The starting design is a 63-residue minibinder that lays its first strand alongside a strand of the target and rests its second helix against a target helix. That target is a response regulator CheY-like domain-containing protein from Rhizobium, possibly just one domain of it.

Target sequence: MKSLNPVAGKTILIIGESGFLSNEAKRALIRRQASIAGPVVVSSAMERLSEGLEFEAVIIDIRISDQAMLWLNDWLETRRIPFVFAHHQQSQAPPGGFVLSGRSSDIDAVAAALFGPDASYYH

Starting binder: SPVLVPRLYVIPLQGKGFKTKEEALEYAREYAEENGETEEDKEAILEVGEDVVRRLYDMREKR

This is the structural model for those sequences.
């Protein structure tokens, strides 16, 4: 099934500290009909994943230990759960404009990265 | 000073099956080039990708 809104109906788990993903980015995902689980810190994530926390995809802050990064990568790969590693940082705004957190192109990139293997979309 | 805005930079490594760190780094360079809107964005995406690839593959090599 080809989708114009690939995150719609998906629950996306955020692994990182509470400030990792801005409120504007969360709102942008919610506007696309996604649900947000978390954020959870890495130690809680490892326990919560073992307990069967429900989600369809994961966004992982790169500001975690190397051991946690490898563990999460292998755990999710084995289960074929879509995930991306992400970094949230400041960048210079385009000339002539104010750019809000949760910028549509950044969210489109997240959606494509998580669900892009089905990428024969015609728009 | 310039106006700064929050950006979210991501890299999808899942399912690529790279045998070596060097293959994964080449993917990160290609991904950044294809997905960065500006040169600043390409550099940021690549930094994230290189960081993740190096950390994952260095840890795997220790096992």

Every structure and binding effect described here is predicted by computation, not measured.

Problem: Binder Pro6, in the strand, lies against target His88 and Ser101, while Met59, in the helix, touches target Asp66, Gln67 and Leu70. What does P6L+M59A do?

Solution: Predicted affinity increases, and this design becomes the current lead. Leu6 meets target Gln90, and Ala59 retains only target Leu70. Replacing proline may suit the strand by freeing a backbone NH, though either change could be responsible.

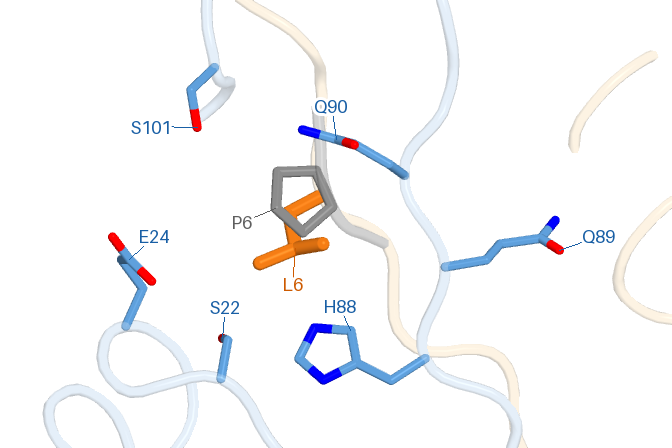
P6L is shown with the old side chain in gray, the new one in orange, and target residues including His88, Gln90 and Ser101 in blue. These views use one predicted model apiece and draw its polar contacts as dashes; only those that persist from model to model count as bonds in the text.

Problem: Binder Gln14, in a loop, hydrogen-bonds to the backbone of target Phe83, and helix residue Asp51 grazes target Ile62. How does Q14V+D51Y fare?

Solution: The modelled interaction gets much weaker, with no reliable placement for the binder. Valine cannot make glutamine's hydrogen bond and tyrosine adds bulk, but the contacts do not establish a cause.

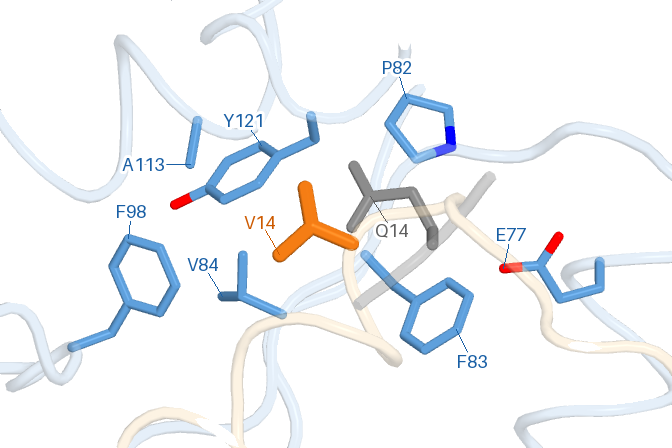
Q14V appears near target Glu77, Phe83 and Tyr121.

Problem: Binder Arg63, the last residue, touches target Leu70 and forms a salt bridge with target Asp74. With Asp51 also replaced, what follows from D51L+R63E?

Solution: Predicted affinity decreases sharply, and the pose is uncertain. Glutamate would face a like charge at target Asp74, although losing binder Asp51 may also matter.

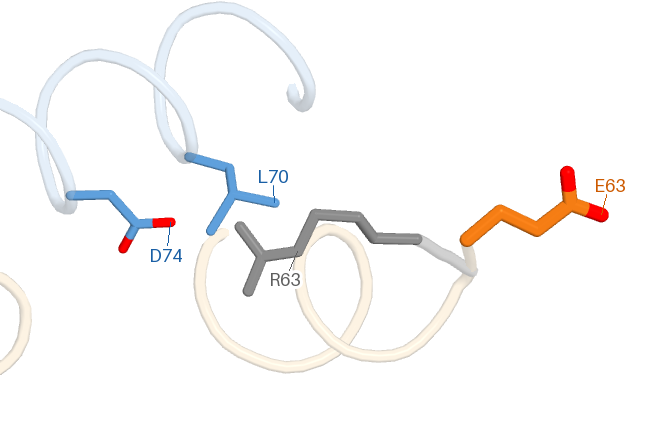
R63E is laid onto the lead's pose beside target Leu70 and Asp74.

Problem: In the binder strand, Leu8 nestles among target Leu21, His88 and Val110; just beyond it, Pro12 touches target Ala113. What is the effect of L8S+P12V?

Solution: This design is expected to be a much weaker binder and finds no convincing pose. Small, polar serine probably leaves a largely hydrophobic patch uncovered, though valine's share is unknown.

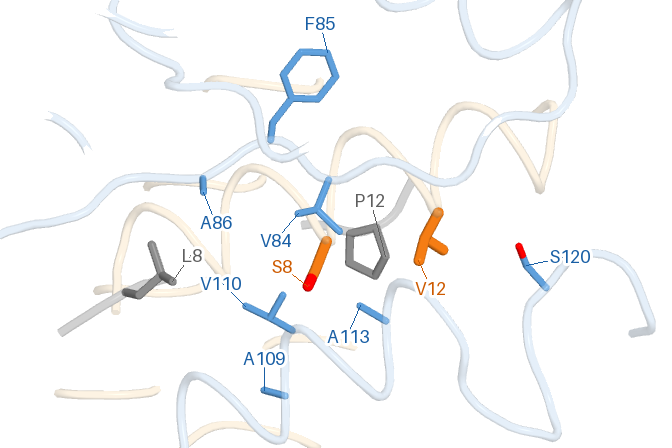
L8S+P12V is overlaid on the lead's pose near target Val110 and Ala113.

Problem: Binder Ile11 pairs its backbone with target Phe85. Helix residue Arg55 forms a salt bridge with target Asp66 and hydrogen-bonds to the target backbone at Ile62 and Ile64. What happens with I11Y+R55Y?

Solution: The pair is expected to reduce affinity greatly, and no dependable pose emerges. Tyrosine cannot reproduce arginine's charge or multiple hydrogen bonds, which makes position 55 the likelier cause.

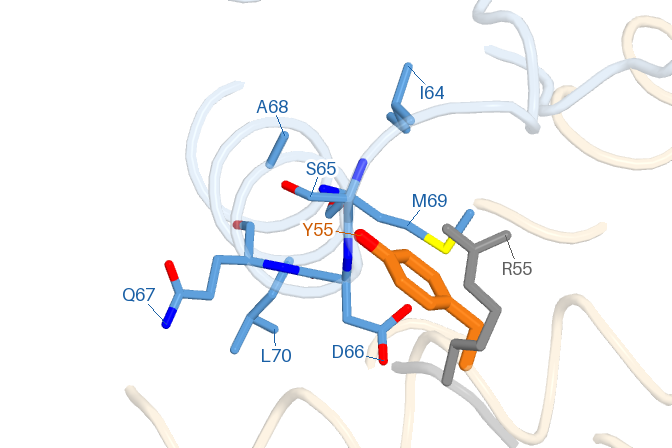
R55Y is placed on the lead's pose by target Ile64, Asp66 and Met69.

Problem: Binder strand residue Leu4 touches target Gln90, and the loop backbone at Gly15 hydrogen-bonds to target Glu77. How does L4H+G15N compare with the current lead?

Solution: Predicted affinity is essentially unchanged, so the lead stays. Both contacts persist, plausibly because histidine can also lie against glutamine and a backbone bond needs no particular side chain.

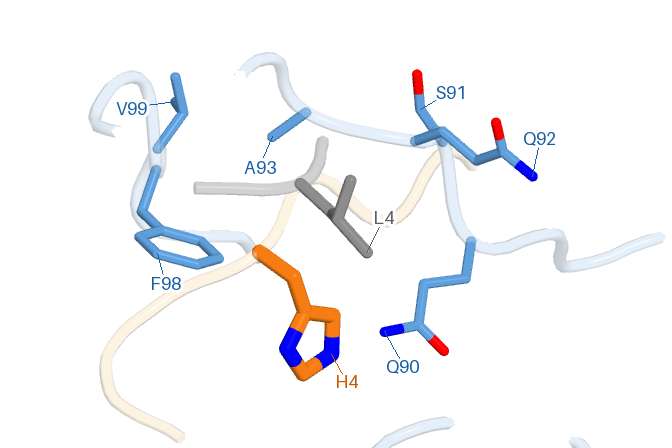
L4H is shown with target Gln90, Ser91 and Gln92.

Problem: Binder loop residue Lys16 has no lasting target contact, whereas helix residue Arg60 touches target Leu70 and pairs with the charge of target Asp74. What does K16E+R60Q do?

Solution: The modelled interaction becomes far weaker, and the binder sits differently. Gln60 still reaches target Leu70 but loses the salt bridge. That loss is a plausible cause, alongside the charge reversal at binder position 16.

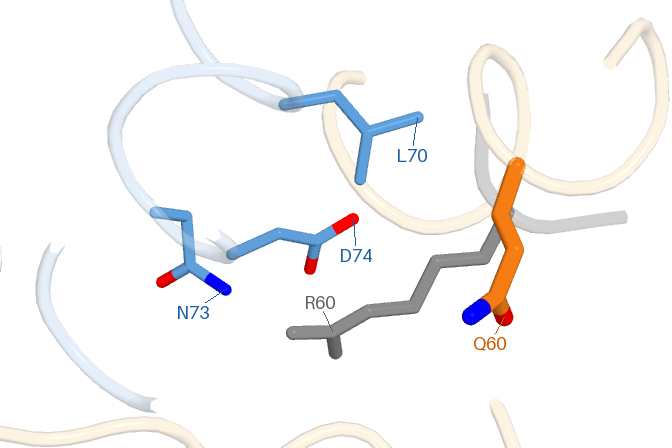
R60Q appears beside target Leu70, Asn73 and Asp74.

Problem: Binder Leu8 contacts target Leu21, His88 and Val110, and loop residue Glu37 hydrogen-bonds to target Ser105. What comes of L8F+E37K?

Solution: Predicted affinity decreases. Phe8 keeps target Leu21 and His88 but loses Val110, and Lys37 finds no regular partner. The flat ring may fit less well, and lysine may be unwelcome near target Arg103.

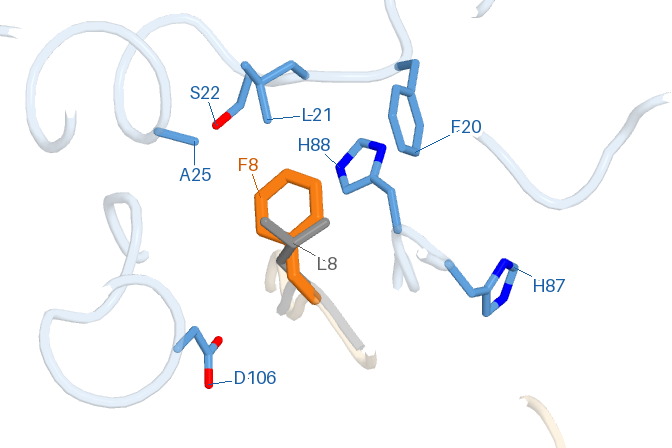
L8F is drawn among target Leu21, His88 and Asp106.

Problem: Binder Tyr9 pairs its backbone with target His87 and leans on target Gln89, while Pro12 meets target Ala113. How does Y9D+P12W fare?

Solution: A far weaker binder is expected, with no trustworthy pose. Aspartate generally suits strands poorly and tryptophan may crowd the loop, so either could disturb the pairing.

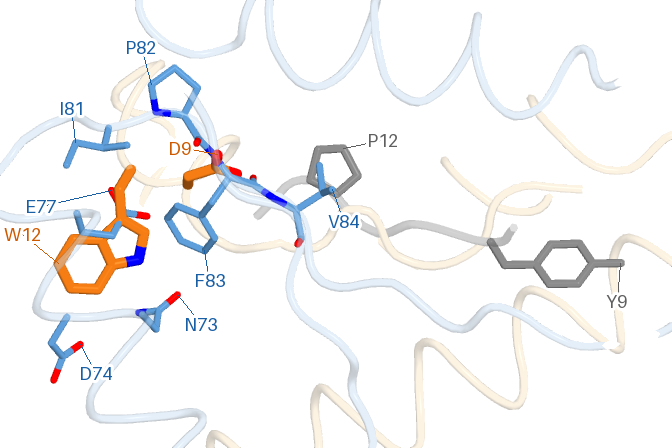
Y9D+P12W is set on the lead's pose with target Pro82, Phe83 and Val84.

Problem: Binder Gly15 bonds through its backbone to target Glu77, and Asp51 only brushes target Ile62. What results from G15S+D51S?

Solution: Predicted affinity drops steeply, and the pose changes. Ser15 loses the bond and just reaches target Tyr122, while Ser51 has no lasting contact. Since position 15 tolerates asparagine and all three designs replacing Asp51 fare badly, the aspartate may have a role its contacts do not reveal.

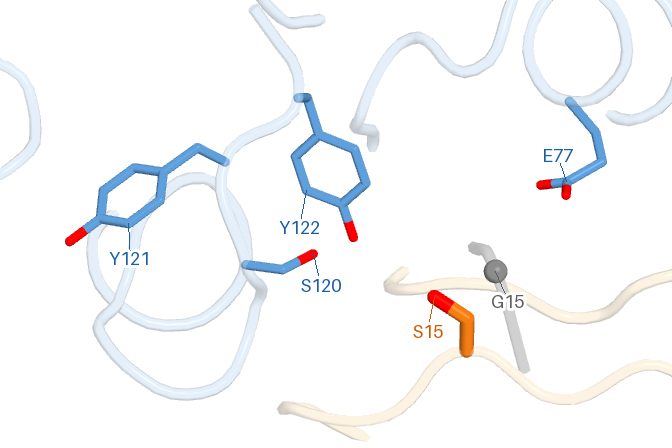
G15S is shown near target Glu77 and Tyr122.

Problem: At the end of the binder strand, Ile11 pairs with and rests on target Phe85, and Pro12 touches target Ala113. What is the effect of I11F+P12R?

Solution: The modelled interaction gets stronger, and both changes enter the current lead. Phe11 keeps the backbone pairing, while Arg12 touches target Val84 and Ala119 and hydrogen-bonds to the backbone of target Ala113 and Leu114. Arginine may suit the exposed carbonyls at this helix end, but its contribution cannot be separated from phenylalanine's.

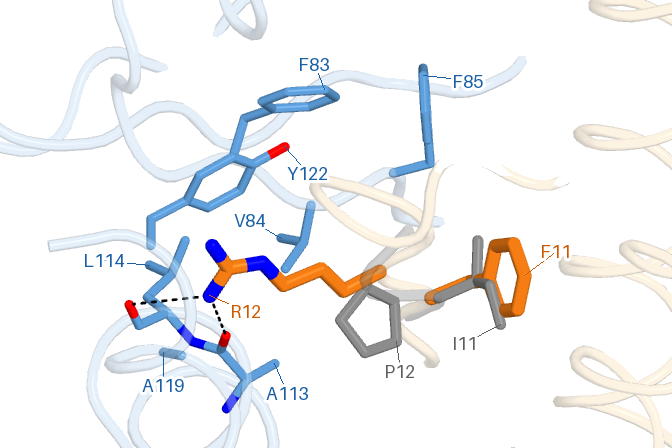
I11F+P12R appears with target Val84, Phe85, Ala113 and Leu114.

Problem: Early in the binder strand, Val3 touches target Ala93, Gly97 and Phe98, and Leu6 touches target Gln90. What does V3P+L6E do?

Solution: The modelled interaction stays about as strong, and neither change is kept. Pro3 contacts target Ala93 and Val99, and Glu6 hydrogen-bonds to target Ser22 and His88. These gains may offset hydrogen bonds lost by binder Arg7 and Arg12.

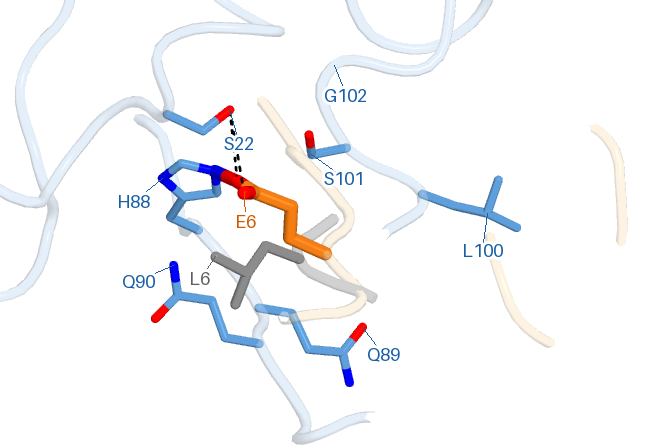
L6E is drawn with target Ser22, His88 and Gln90.

Problem: Binder Leu4 now only skims the target, whereas Leu8 sits against target Leu21 and His88 and bonds through its backbone to target Asp106. What follows from L4K+L8P?

Solution: These changes are expected to reduce affinity substantially. Lys4 gains backbone bonds with target Gly97 and Val99, but Pro8 loses target Leu21, His88 and the bond to Asp106. Proline's missing NH and short reach offer a likely explanation.

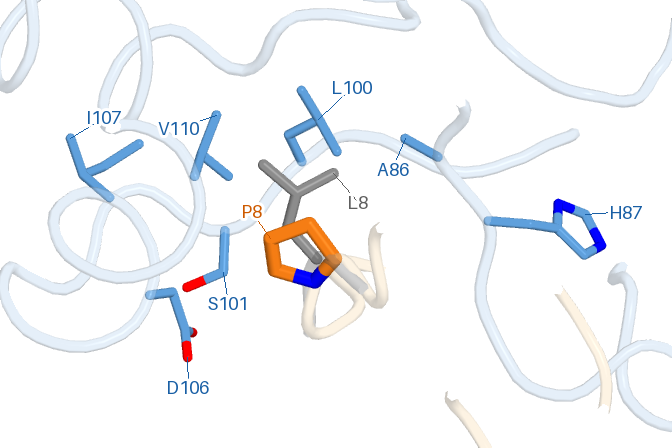
L8P is shown among target Leu100, Asp106 and Val110.

Problem: Binder Leu6 rests on target Gln90, and Gln14 hydrogen-bonds to the backbone of target Ile81 and Phe83. How does L6S+Q14L compare?

Solution: Predicted affinity falls a long way, and the binder cannot be placed reliably. Serine offers less packing surface, and leucine would put a nonpolar group beside polar backbone atoms; either might contribute.

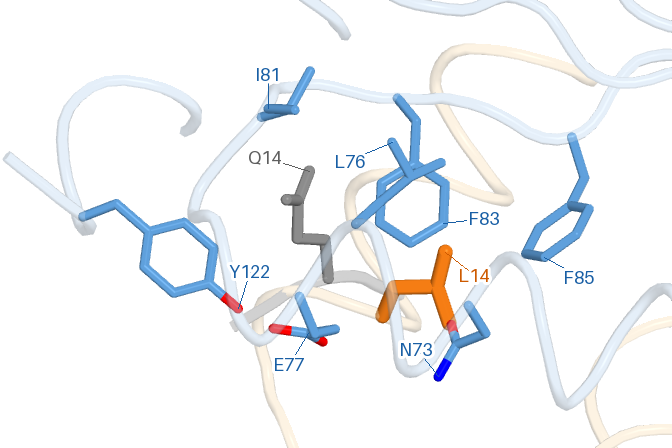
Q14L is laid onto the lead's pose near target Glu77, Ile81 and Phe83.

Problem: Binder strand residue Arg7 forms a salt bridge with target Asp106 close to target Arg103, and Tyr9 leans on target Gln89. What happens with R7K+Y9Q?

Solution: The modelled interaction gets weaker. Both positions keep their backbone pairing, but the salt bridge and tyrosine's packing disappear. Lysine may retain the repulsion from target Arg103 without arginine's compensating attraction.

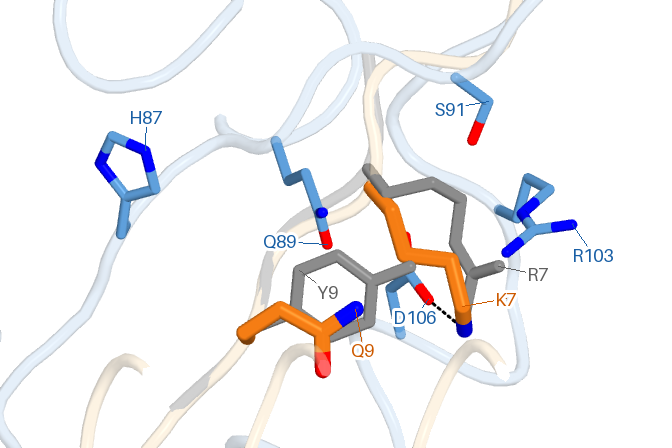
R7K+Y9Q appears beside target Gln89, Arg103 and Asp106.

Problem: In the binder loop, Gln14 touches target Glu77 and bonds to target Ile81 and Phe83, while Gly17 has no regular partner. What comes of Q14P+G17N?

Solution: The pair is expected to enhance affinity and joins the current lead. Pro14 merely grazes target Glu77 and Asn17 remains free, but distant binder Pro2 gains a backbone bond with target Phe98 and contacts with target Pro94 and Gly97. Local contacts do not explain the improvement; proline may favor a useful loop shape. Gln14's hydrogen bonds thus look dispensable, so their loss alone is unlikely to explain the valine and leucine designs.

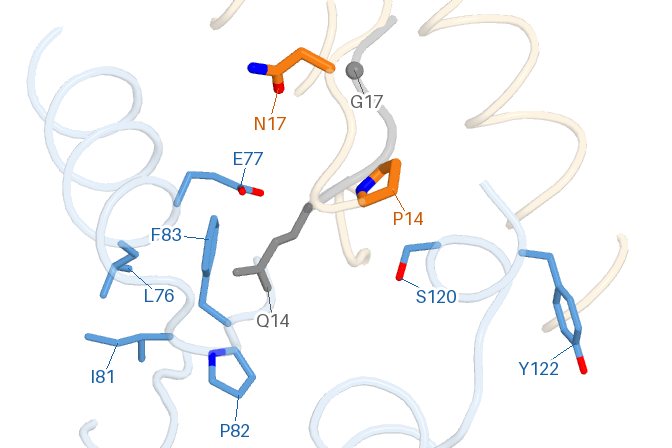
Q14P+G17N is shown with target Glu77, Ile81 and Phe83.

Problem: Binder Arg7 has its salt bridge with target Asp106, and Lys16 lightly touches target His123. What does R7D+K16H do?

Solution: Predicted affinity decreases greatly as the pose shifts. Asp7 still pairs with target Gln89 but loses the salt bridge, His16 brushes target Glu77, and binder Pro2 loses its new contacts. Repulsion between binder Asp7 and target Asp106 may contribute.

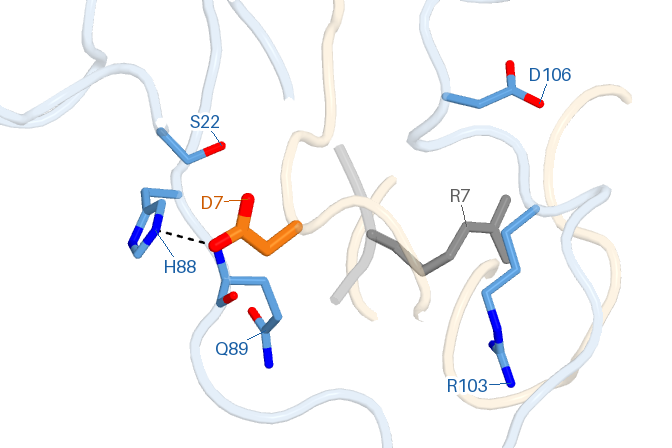
R7D is drawn near target Gln89, Arg103 and Asp106.

Problem: Binder Val3 now lies on target Phe98 and Leu100, and Leu8 on target Leu21, His88, Asp106 and Val110. How does V3L+L8A fare?

Solution: The design is expected to bind far more weakly. Leu3 makes no lasting contact, Ala8 touches only target Leu100, and binder Pro2 loses its pairing. Alanine is probably too small for leucine's site, though the change at position 3 may add to the loss.

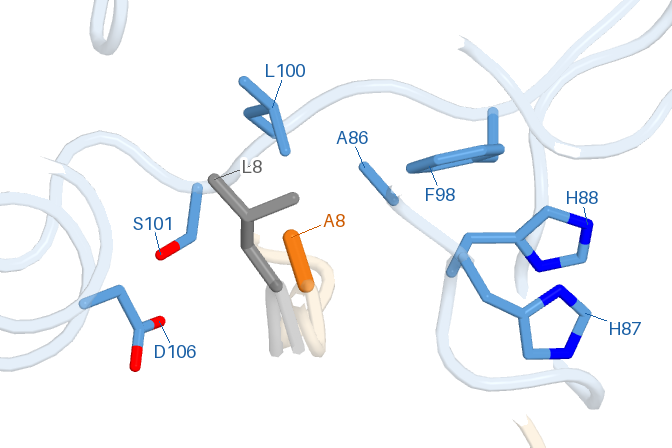
L8A appears with target His88, Leu100 and Asp106.

Problem: Binder Arg7 and Leu8 both engage target Asp106, through a salt bridge and a backbone hydrogen bond respectively. What is the effect of R7A+L8Y?

Solution: The modelled interaction weakens considerably. Tyr8 adds hydrogen bonds to the backbone of target Phe20 and Ser22, but Ala7 cannot form the salt bridge, and binder Pro2 again loses its pairing. The added contacts apparently cannot repay those losses, or the ring itself fits poorly.

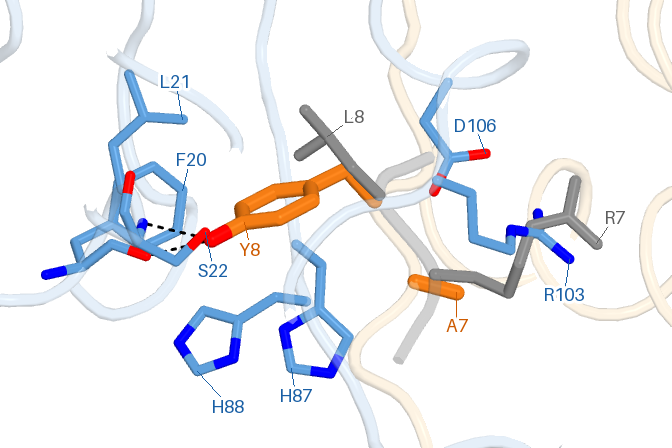
R7A+L8Y is shown among target Phe20, Ser22, Arg103 and Asp106.

The best design overall carries P6L+I11F+P12R+Q14P+G17N+M59A and is expected to be a much stronger binder than the start, with a confidently modelled interface.

Final binder: SPVLVLRLYVFRLPGKNFKTKEEALEYAREYAEENGETEEDKEAILEVGEDVVRRLYDAREKR

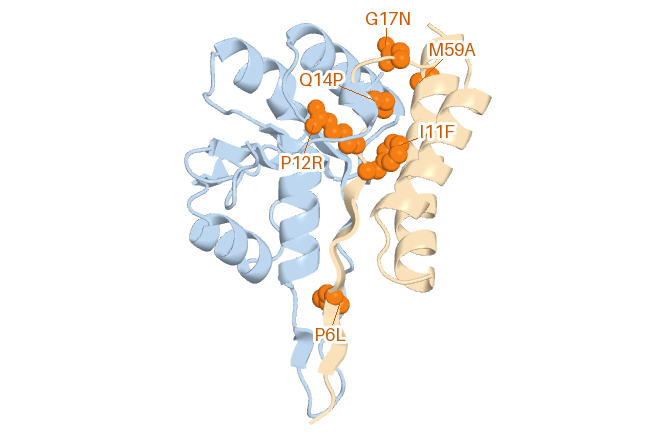
The whole final complex shows the target in pale blue and the binder in pale orange, with side chains that differ from the start as orange spheres.

The predictions favor a binder strand whose backbone pairs with target Gln89, His87 and Phe85 through positions 7, 9 and 11, while its opening residues pair with target Phe98 and Leu100. Along it, they favor arginine at 7 for target Asp106, leucine at 8 for the patch around target Leu21 and Val110, and hydrophobic Val10 against target Val84 and Ala86. The best design also has aromatic residues at 9 and 11, arginine at 12 reaching the end of a target helix, and proline and asparagine at loop positions 14 and 17.

On the binder helix and its tail, the favored pattern puts hydrophobic Val52, Leu56 and a small Ala59 over target Met69, Leu70 and Phe85, with Arg55 facing target Asp66, and Arg60 and Arg63 facing target Asp74. Binder positions 3, 4 and 6 accept some variation. The predictions argue against removing the arginines that meet target aspartates, putting small, aromatic or proline residues at position 8, and replacing Tyr9, Lys16 or Asp51. Because every change comes paired with another, each of these single-position preferences remains an inference.